Mutating an antibody Fv against an HPt domain-containing protein

The Fv covered a mostly helical surface of an HPt domain-containing protein from Pseudomonadota. The site included a patch of leucines and alanines, several acidic residues, a loop tyrosine, and a helical stretch carrying a lysine near a glutamate.

Target: MTHPVLDPRLGVECTYGDPVTWREALDLLYDLLPEYADNLSAALKAGDTVRMHSVAHGLSGASSYCGTVAVHASAKQLEALCLYENASALGEAVNTVLHNIGRLMHLRQSGLPAADGDPIY

Starting design: VH: EVQLVESGGGLVQPGRSLRLSCAASGFSISEYNINWVRQAPGKGLEWVSGIERDLGFTSYADSVQGRFTISRDNGKNSLYLQMNSLRAEDTALYFCAKIGRSKPGRSEFDVWGQGTMVTVSS VL: QSELTQPRSVSGSPGQSVTISCTGSSSNRGRYVPVHWYQQHPGKAPKLLISGYTKRPSGVPDRFSGSKSGNTASLTISGLQAEDEADYYCQSIDMSRNTNVFGTGTDVTVL

In silico complex, binder last:
Amino acid sequence: MTHPVLDPRLGVECTYGDPVTWREALDLLYDLLPEYADNLSAALKAGDTVRMHSVAHGLSGASSYCGTVAVHASAKQLEALCLYENASALGEAVNTVLHNIGRLMHLRQSGLPAADGDPIY
Amino acid sequence: EVQLVESGGGLVQPGRSLRLSCAASGFSISEYNINWVRQAPGKGLEWVSGIERDLGFTSYADSVQGRFTISRDNGKNSLYLQMNSLRAEDTALYFCAKIGRSKPGRSEFDVWGQGTMVTVSS
Amino acid sequence: QSELTQPRSVSGSPGQSVTISCTGSSSNRGRYVPVHWYQQHPGKAPKLLISGYTKRPSGVPDRFSGSKSGNTASLTISGLQAEDEADYYCQSIDMSRNTNVFGTGTDVTVL
């Protein structure tokens, strides 16, 4: 167990100490999440590791500004596996990313915390 | 003293290849995100390519994707840009630049080299 | 594809203030990462002036300040001096592609 779904204070730190910029970045990530999920699912079904890597790279970058630690960590792991591992590990890594996207999307429905809030697991 | 020094520029015909080098001193290139940025004569800055600190992931501008390859040699503390299938529009001063800190979410370029000139001309 | 638009040129007399805008123009307004500013004198490498919209690195005079409003970042040079004559660029990250984007650049002239 380990990574929070959202760590608001980390997100604000990653946006140069500006909570408004943090919330703008987080809102953009939320707008992109369904597309990331669809693209990863499609790439897995097609066995398209090049596409899988491209999507994981984009998600890793977008999530790095937001304090969305679980999504970021799993996207980065998937990105590495696309370069260094055979295909047998990729399915589980994609499913972990999709699971973390789901956790993060559920959090928005439940109400996002304040910028000074504690990490949410 | 933190420093980046580019080399390998020159005059080359269209369709040919050229390899640029960027030697770092005062820091380890394995600890920072390092990028190439270019500037055509009389024009603005254009990001070209970057290599990510942790796992060495690479990224490219659309204009060079598939033709240029960024790489690094941690033992020589150097960054490279292999430029294939060169075109006239690749003519530019090529800078090496580093991201200021290795923390996630940082994207400003705090140290720049002086650049190396690449001219692609028949 | 994201694009950061700046005015082509601005000018002012010594002691005046000038302001340079940097506006995201992506189809979905997609610029939501911090904007940074660079100064470049002719024949020289760019120099970081402002990071994260407003943060001034050590050694940069306090007459340089940055701000944002909506999807526009601004650089203001107050107390304009002759050495401020240079090109100025904004830069940010296209979050949807995880790629760097520079603004179109602004030529500042001191009259």

All structures and effects on binding described here were computed, not measured. Numbering is sequential along each chain, and binder residues are labelled VH or VL.

At the start, VH CDR3 and VL CDR1 surrounded target Tyr16. VL CDR3 lay across the leucine and alanine patch and reached target His57 and Gly61. In VH CDR2, Glu52 and Asp54 formed salt bridges with target Lys76.

Round 1 made VL S96G: no real change in predicted binding. The CDR3 serine had rested against target Leu32, whereas glycine only grazed target Tyr36. The small hydroxyl side chain apparently contributed little. The starting design remained the parent.

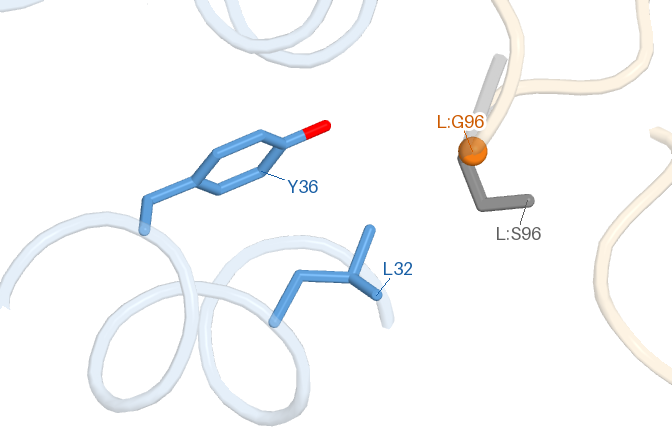
VL S96G beside target Leu32 and Tyr36, with the old side chain in gray, the new one in orange and target residues in blue. Only one of the repeated predictions is pictured each time, with dashes for its possible hydrogen bonds; the text goes by what most predictions agree on, which may be fewer bonds.

In round 2, VH E52Y lowered the expected affinity. The glutamate's salt bridge to target Lys76 gave way to tyrosine packing against target His57, and VH Lys103 gained packing against target Glu13. The added contact evidently did not repay the lost charge pair in this parent, so the glutamate stayed.

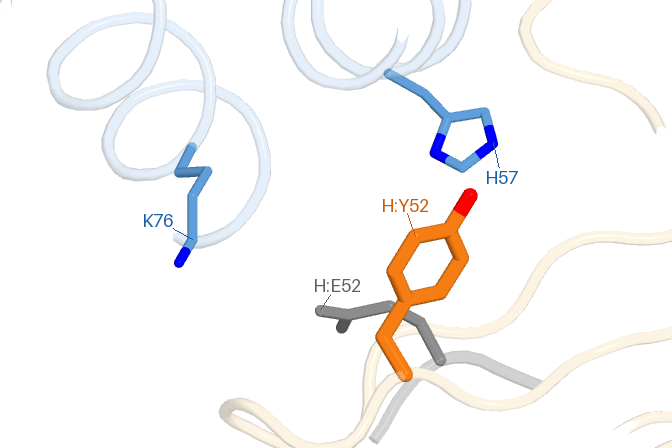
VH E52Y with target His57 and Lys76.

With VH F57K in round 3, modelled binding came out far weaker than the parent's. The CDR2 phenylalanine had covered target Lys76, Glu79, Ala80 and Leu83, and the lysine could not be placed reliably. A positive charge near target Lys76 may have been unwelcome, though no dependable structure showed this. The mutation was dropped.

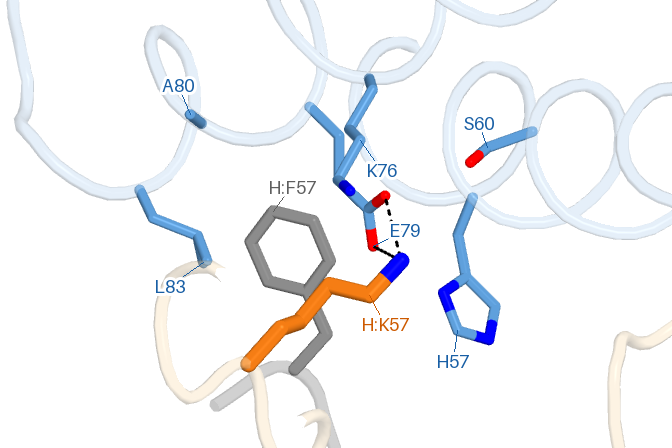
VH F57K with target residues including Lys76, Glu79, Ala80 and Leu83.

Round 4 tried VL V33L: predicted binding was about the same. The CDR1 valine had only brushed target Tyr65. The longer leucine reached target Ala25, but VL Ile93 lost its packing against target Tyr65. This looked like an even trade, and the parent was kept.

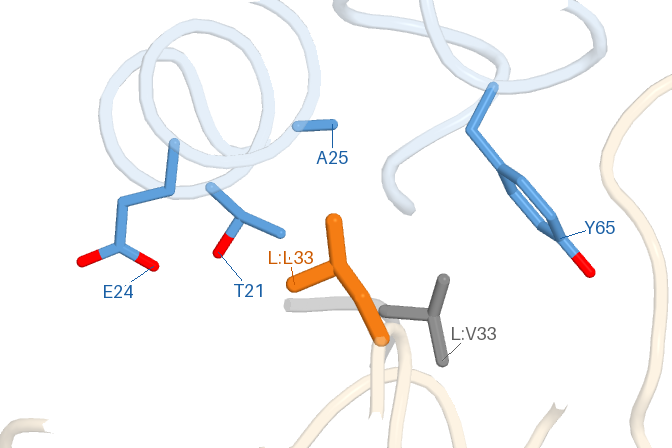
VL V33L with target Thr21, Glu24, Ala25 and Tyr65.

After VH D54I in round 5, computed affinity fell sharply. The aspartate had paired with target Lys76, which a branched hydrocarbon cannot do, and the mutant's placement was uncertain. Loss of that salt bridge was the likely cause. The aspartate was retained.

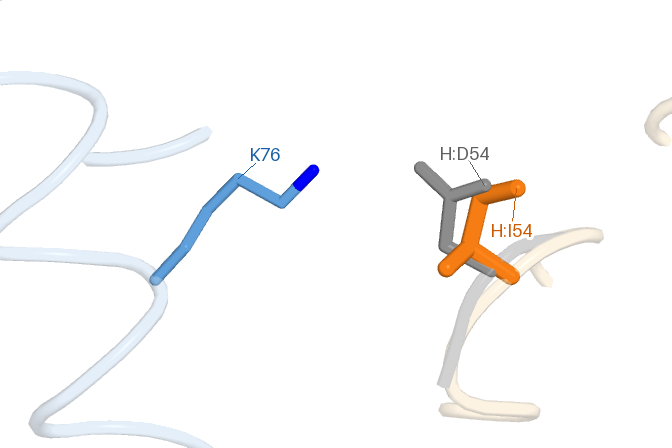
VH D54I with target Lys76.

With VL V33I and VL S51G in round 6, predicted binding came out about equal to the parent's. Isoleucine settled against target Glu24 and Ala25, replacing valine's glancing contact with target Tyr65. The framework serine had only skimmed target Tyr16, and glycine made no lasting contact. The mutations may each have been neutral or may have offset one another. Neither was kept.

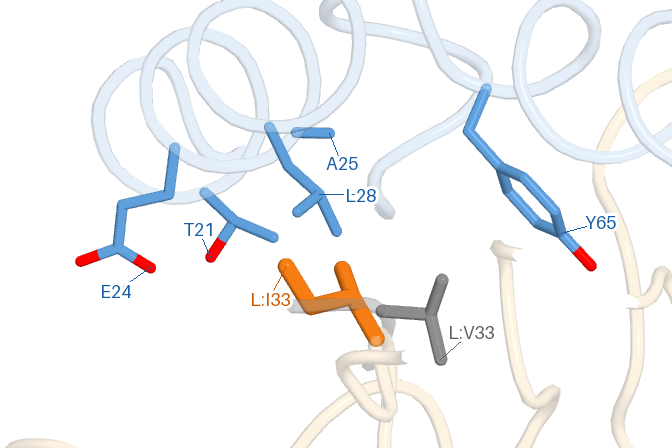
VL V33I with target Thr21, Glu24, Ala25, Leu28 and Tyr65.

Round 7 paired VH R106W with VL I93V: essentially no change in modelled binding. Tryptophan lay against target Tyr16 as arginine had, and valine preserved isoleucine's contact with target Tyr65. Each replacement seemed to do the same job as its predecessor, and the parent stood.

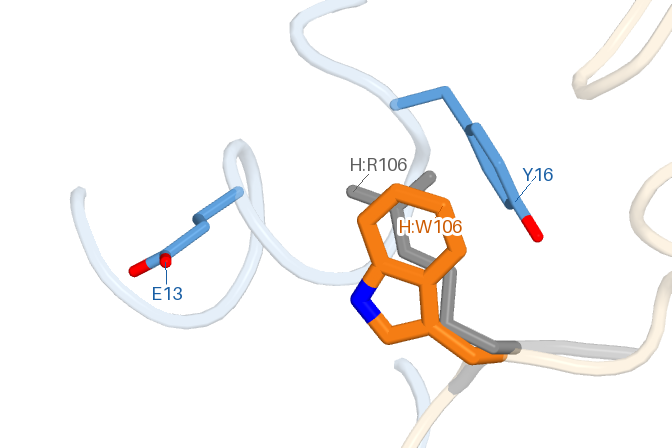
VH R106W with target Glu13 and Tyr16.

In round 8, VL V33S together with VL N98S greatly decreased the expected affinity. The valine had been marginal at target Tyr65, while the asparagine had sat against target His57 and Gly61. Neither serine could be positioned with confidence. Its closer contacts made the asparagine the more plausible loss, but the mutations were not tested separately. Both were discarded.

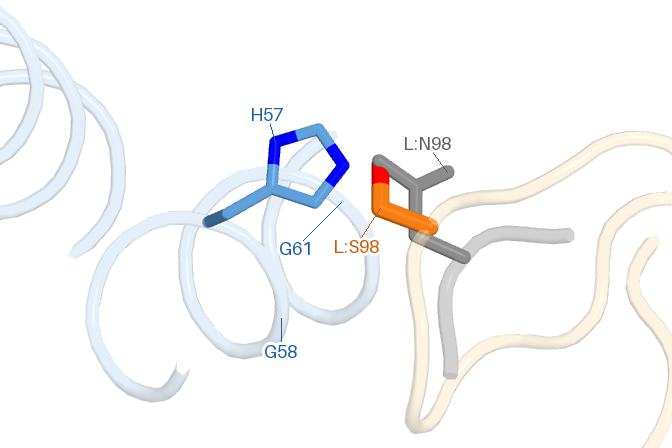
VL N98S with target His57, Gly58 and Gly61.

With VL M95F in round 9, predicted binding came out stronger than the parent's. Phenylalanine kept methionine's contacts with target Ala25, Leu28 and Ala62 and added target Tyr65, against which VL Ile93 no longer packed. Small alanines leave room on a helical surface, and a broad, rigid ring probably filled it better than a flexible chain. This design became the parent.

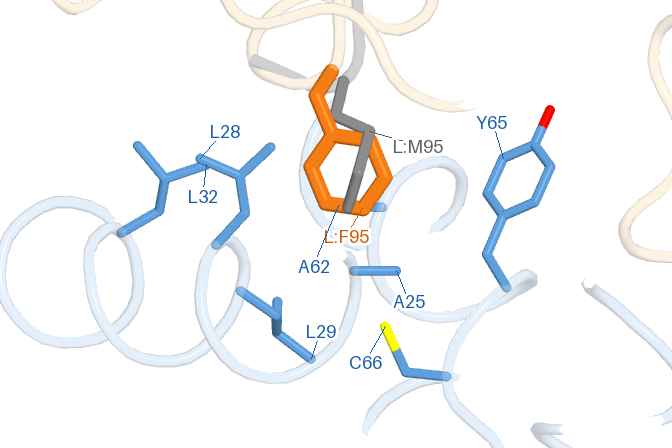
VL M95F among target residues including Ala25, Leu28, Ala62 and Tyr65.

Round 10 made VL R97S: no appreciable change in computed binding. Arginine had hardly reached target His57, and serine stayed on the fringe of target His57 and Gly58. VL Arg31 lost its packing against target Leu28 at no evident cost. VL position 97 appeared peripheral, and the mutation was not carried forward.

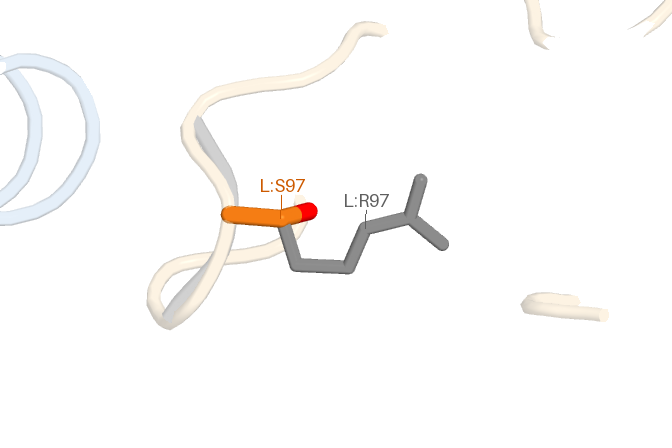
VL R97S, with no target residue near enough to be drawn.

In round 11, VL S96K increased the predicted affinity. In this parent the serine made only faint contact with target Leu32, Tyr36 and Gly58. Lysine lay against target Leu32, formed a salt bridge with target Glu35, and hydrogen-bonded through its own backbone to target Tyr36. A long hydrocarbon stem with a charged tip probably suited this border between nonpolar and acidic surface, which neither serine nor glycine could span. The mutation joined VL M95F in the parent.

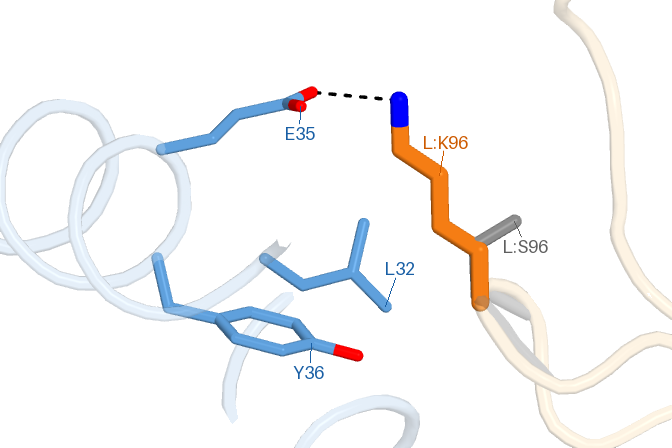
VL S96K with target Leu32, Glu35 and Tyr36.

With VH R106S and VL V33L in round 12, modelled binding came out stronger than the parent's. The arginine had packed against target Tyr16 and hydrogen-bonded to the backbone of target Glu13, while serine only grazed Tyr16. VH Arg101 took over, meeting target Tyr16 and hydrogen-bonding to the backbone of target Glu13 and Cys14. Leucine rested on target Ala25, where valine had merely brushed target Thr21, Ala25 and Leu28. The smaller serine may have made room for VH Arg101. VL V33L alone had been neutral in round 4, but on a different parent, so the credit could not be divided. Both were carried forward.

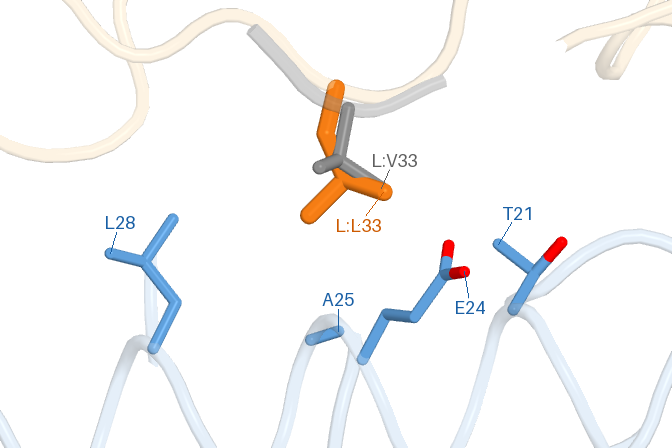
VL V33L with target Thr21, Glu24, Ala25 and Leu28.

Round 13 was the reversion VL F95M: a worse predicted binder. Methionine held target Ala25, Leu28 and Ala62 but gave up the ring's contacts with target Leu29, Leu32 and Tyr65. VH Pro104 also came away from target Ser64. This supported the idea that the patch rewarded a broader side chain, and phenylalanine stayed.

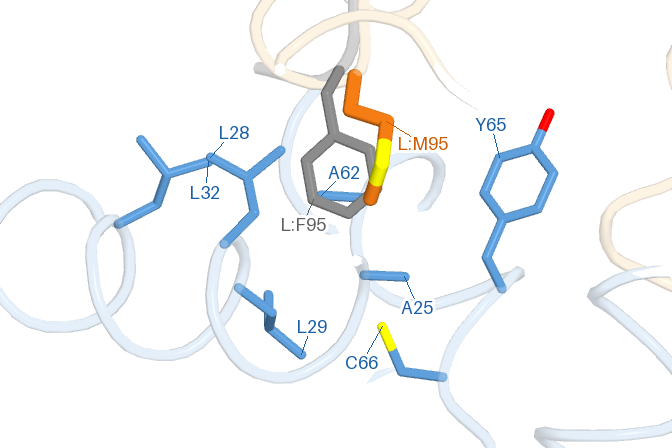
VL F95M among target residues including Ala25, Leu28, Leu29, Leu32, Ala62 and Tyr65.

After VH F57G in round 14, computed affinity rose greatly. The ring had lain over target Lys76, Glu79 and Ala80, whereas glycine scarcely met target Glu79 and Leu83. VH Leu55 gained packing against target Ala80, but the other changes looked unfavorable. VH Glu52 lost its salt bridge to target Lys76 and approached target Glu79, while VH Arg53 came near target Lys76, putting like charges together. VH Gly105 lost a backbone hydrogen bond to target Tyr65, and VL Phe95 lost its packing there.

The contacts did not explain the gain. Since lysine had fared so badly here, losing the ring was not enough, and glycine's small size or backbone freedom may have let the loop settle differently. This design became the parent.

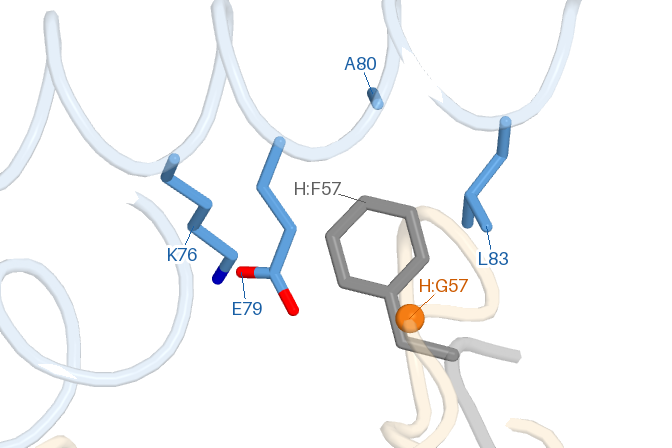
VH F57G with target Lys76, Glu79, Ala80 and Leu83.

With VH T58R and VL N98E in round 15, predicted binding came out far weaker than the parent's. Threonine had lightly touched target His53, His57, Glu79 and Leu83, and arginine found no stable partner. The asparagine had packed against target His57 and Gly61, with side-chain and backbone hydrogen bonds to the histidine. Glutamate kept only the Gly61 contact. VH Ser59 also left target His57, and neither new packing of VL Tyr53 on target Thr21 nor the separation of VH Arg53 from target Lys76 compensated. Losing the hold on the histidine was a plausible cause, though neither mutation was isolated. Both were dropped.

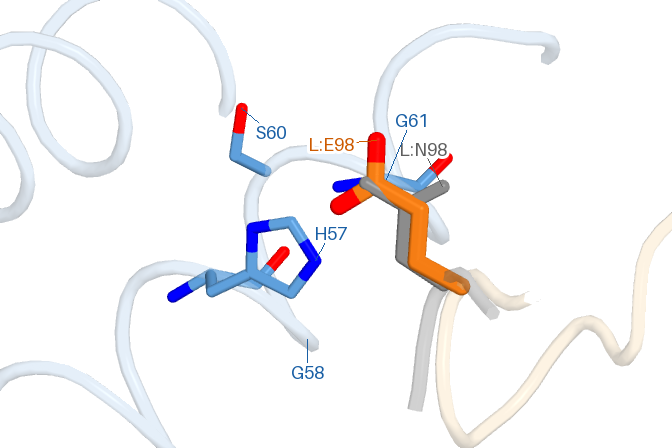
VL N98E with target His57, Gly58, Ser60 and Gly61.

The best design was that of round 14, carrying VH F57G and R106S with VL V33L, M95F and S96K. It was predicted to bind far better than the start, and its interface was modelled with confidence.

Final design: VH: EVQLVESGGGLVQPGRSLRLSCAASGFSISEYNINWVRQAPGKGLEWVSGIERDLGGTSYADSVQGRFTISRDNGKNSLYLQMNSLRAEDTALYFCAKIGRSKPGSSEFDVWGQGTMVTVSS VL: QSELTQPRSVSGSPGQSVTISCTGSSSNRGRYLPVHWYQQHPGKAPKLLISGYTKRPSGVPDRFSGSKSGNTASLTISGLQAEDEADYYCQSIDFKRNTNVFGTGTDVTVL

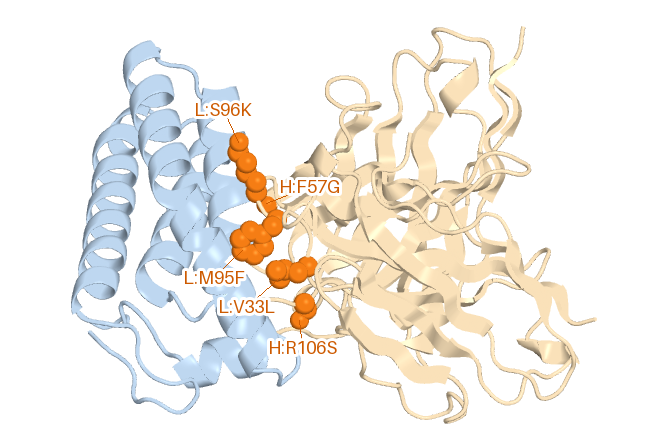
The whole final complex, with the target in pale blue, the binder in pale orange and side chains that differ from the start as orange spheres.

Against this target, the predictions favored an aromatic ring at VL 95 over target Ala25, Leu28, Leu29, Leu32 and Ala62, and a long, positive side chain at VL 96 reaching target Glu35. They favored aspartate at VH 54 opposite target Lys76, and glycine at VH 57. Asparagine at VL 98 appeared to suit target His57, although it was only ever changed alongside another residue. Target Tyr16 was enclosed by residues including VH Arg101, Ser107 and Glu108 and VL Pro34 and His36, and a small serine at VH 106 was favored jointly with leucine at VL 33.

The changes to avoid were isoleucine at VH 54, lysine at VH 57, tyrosine at VH 52, a return to methionine at VL 95 and, less certainly, replacing VL Asn98 with serine or glutamate.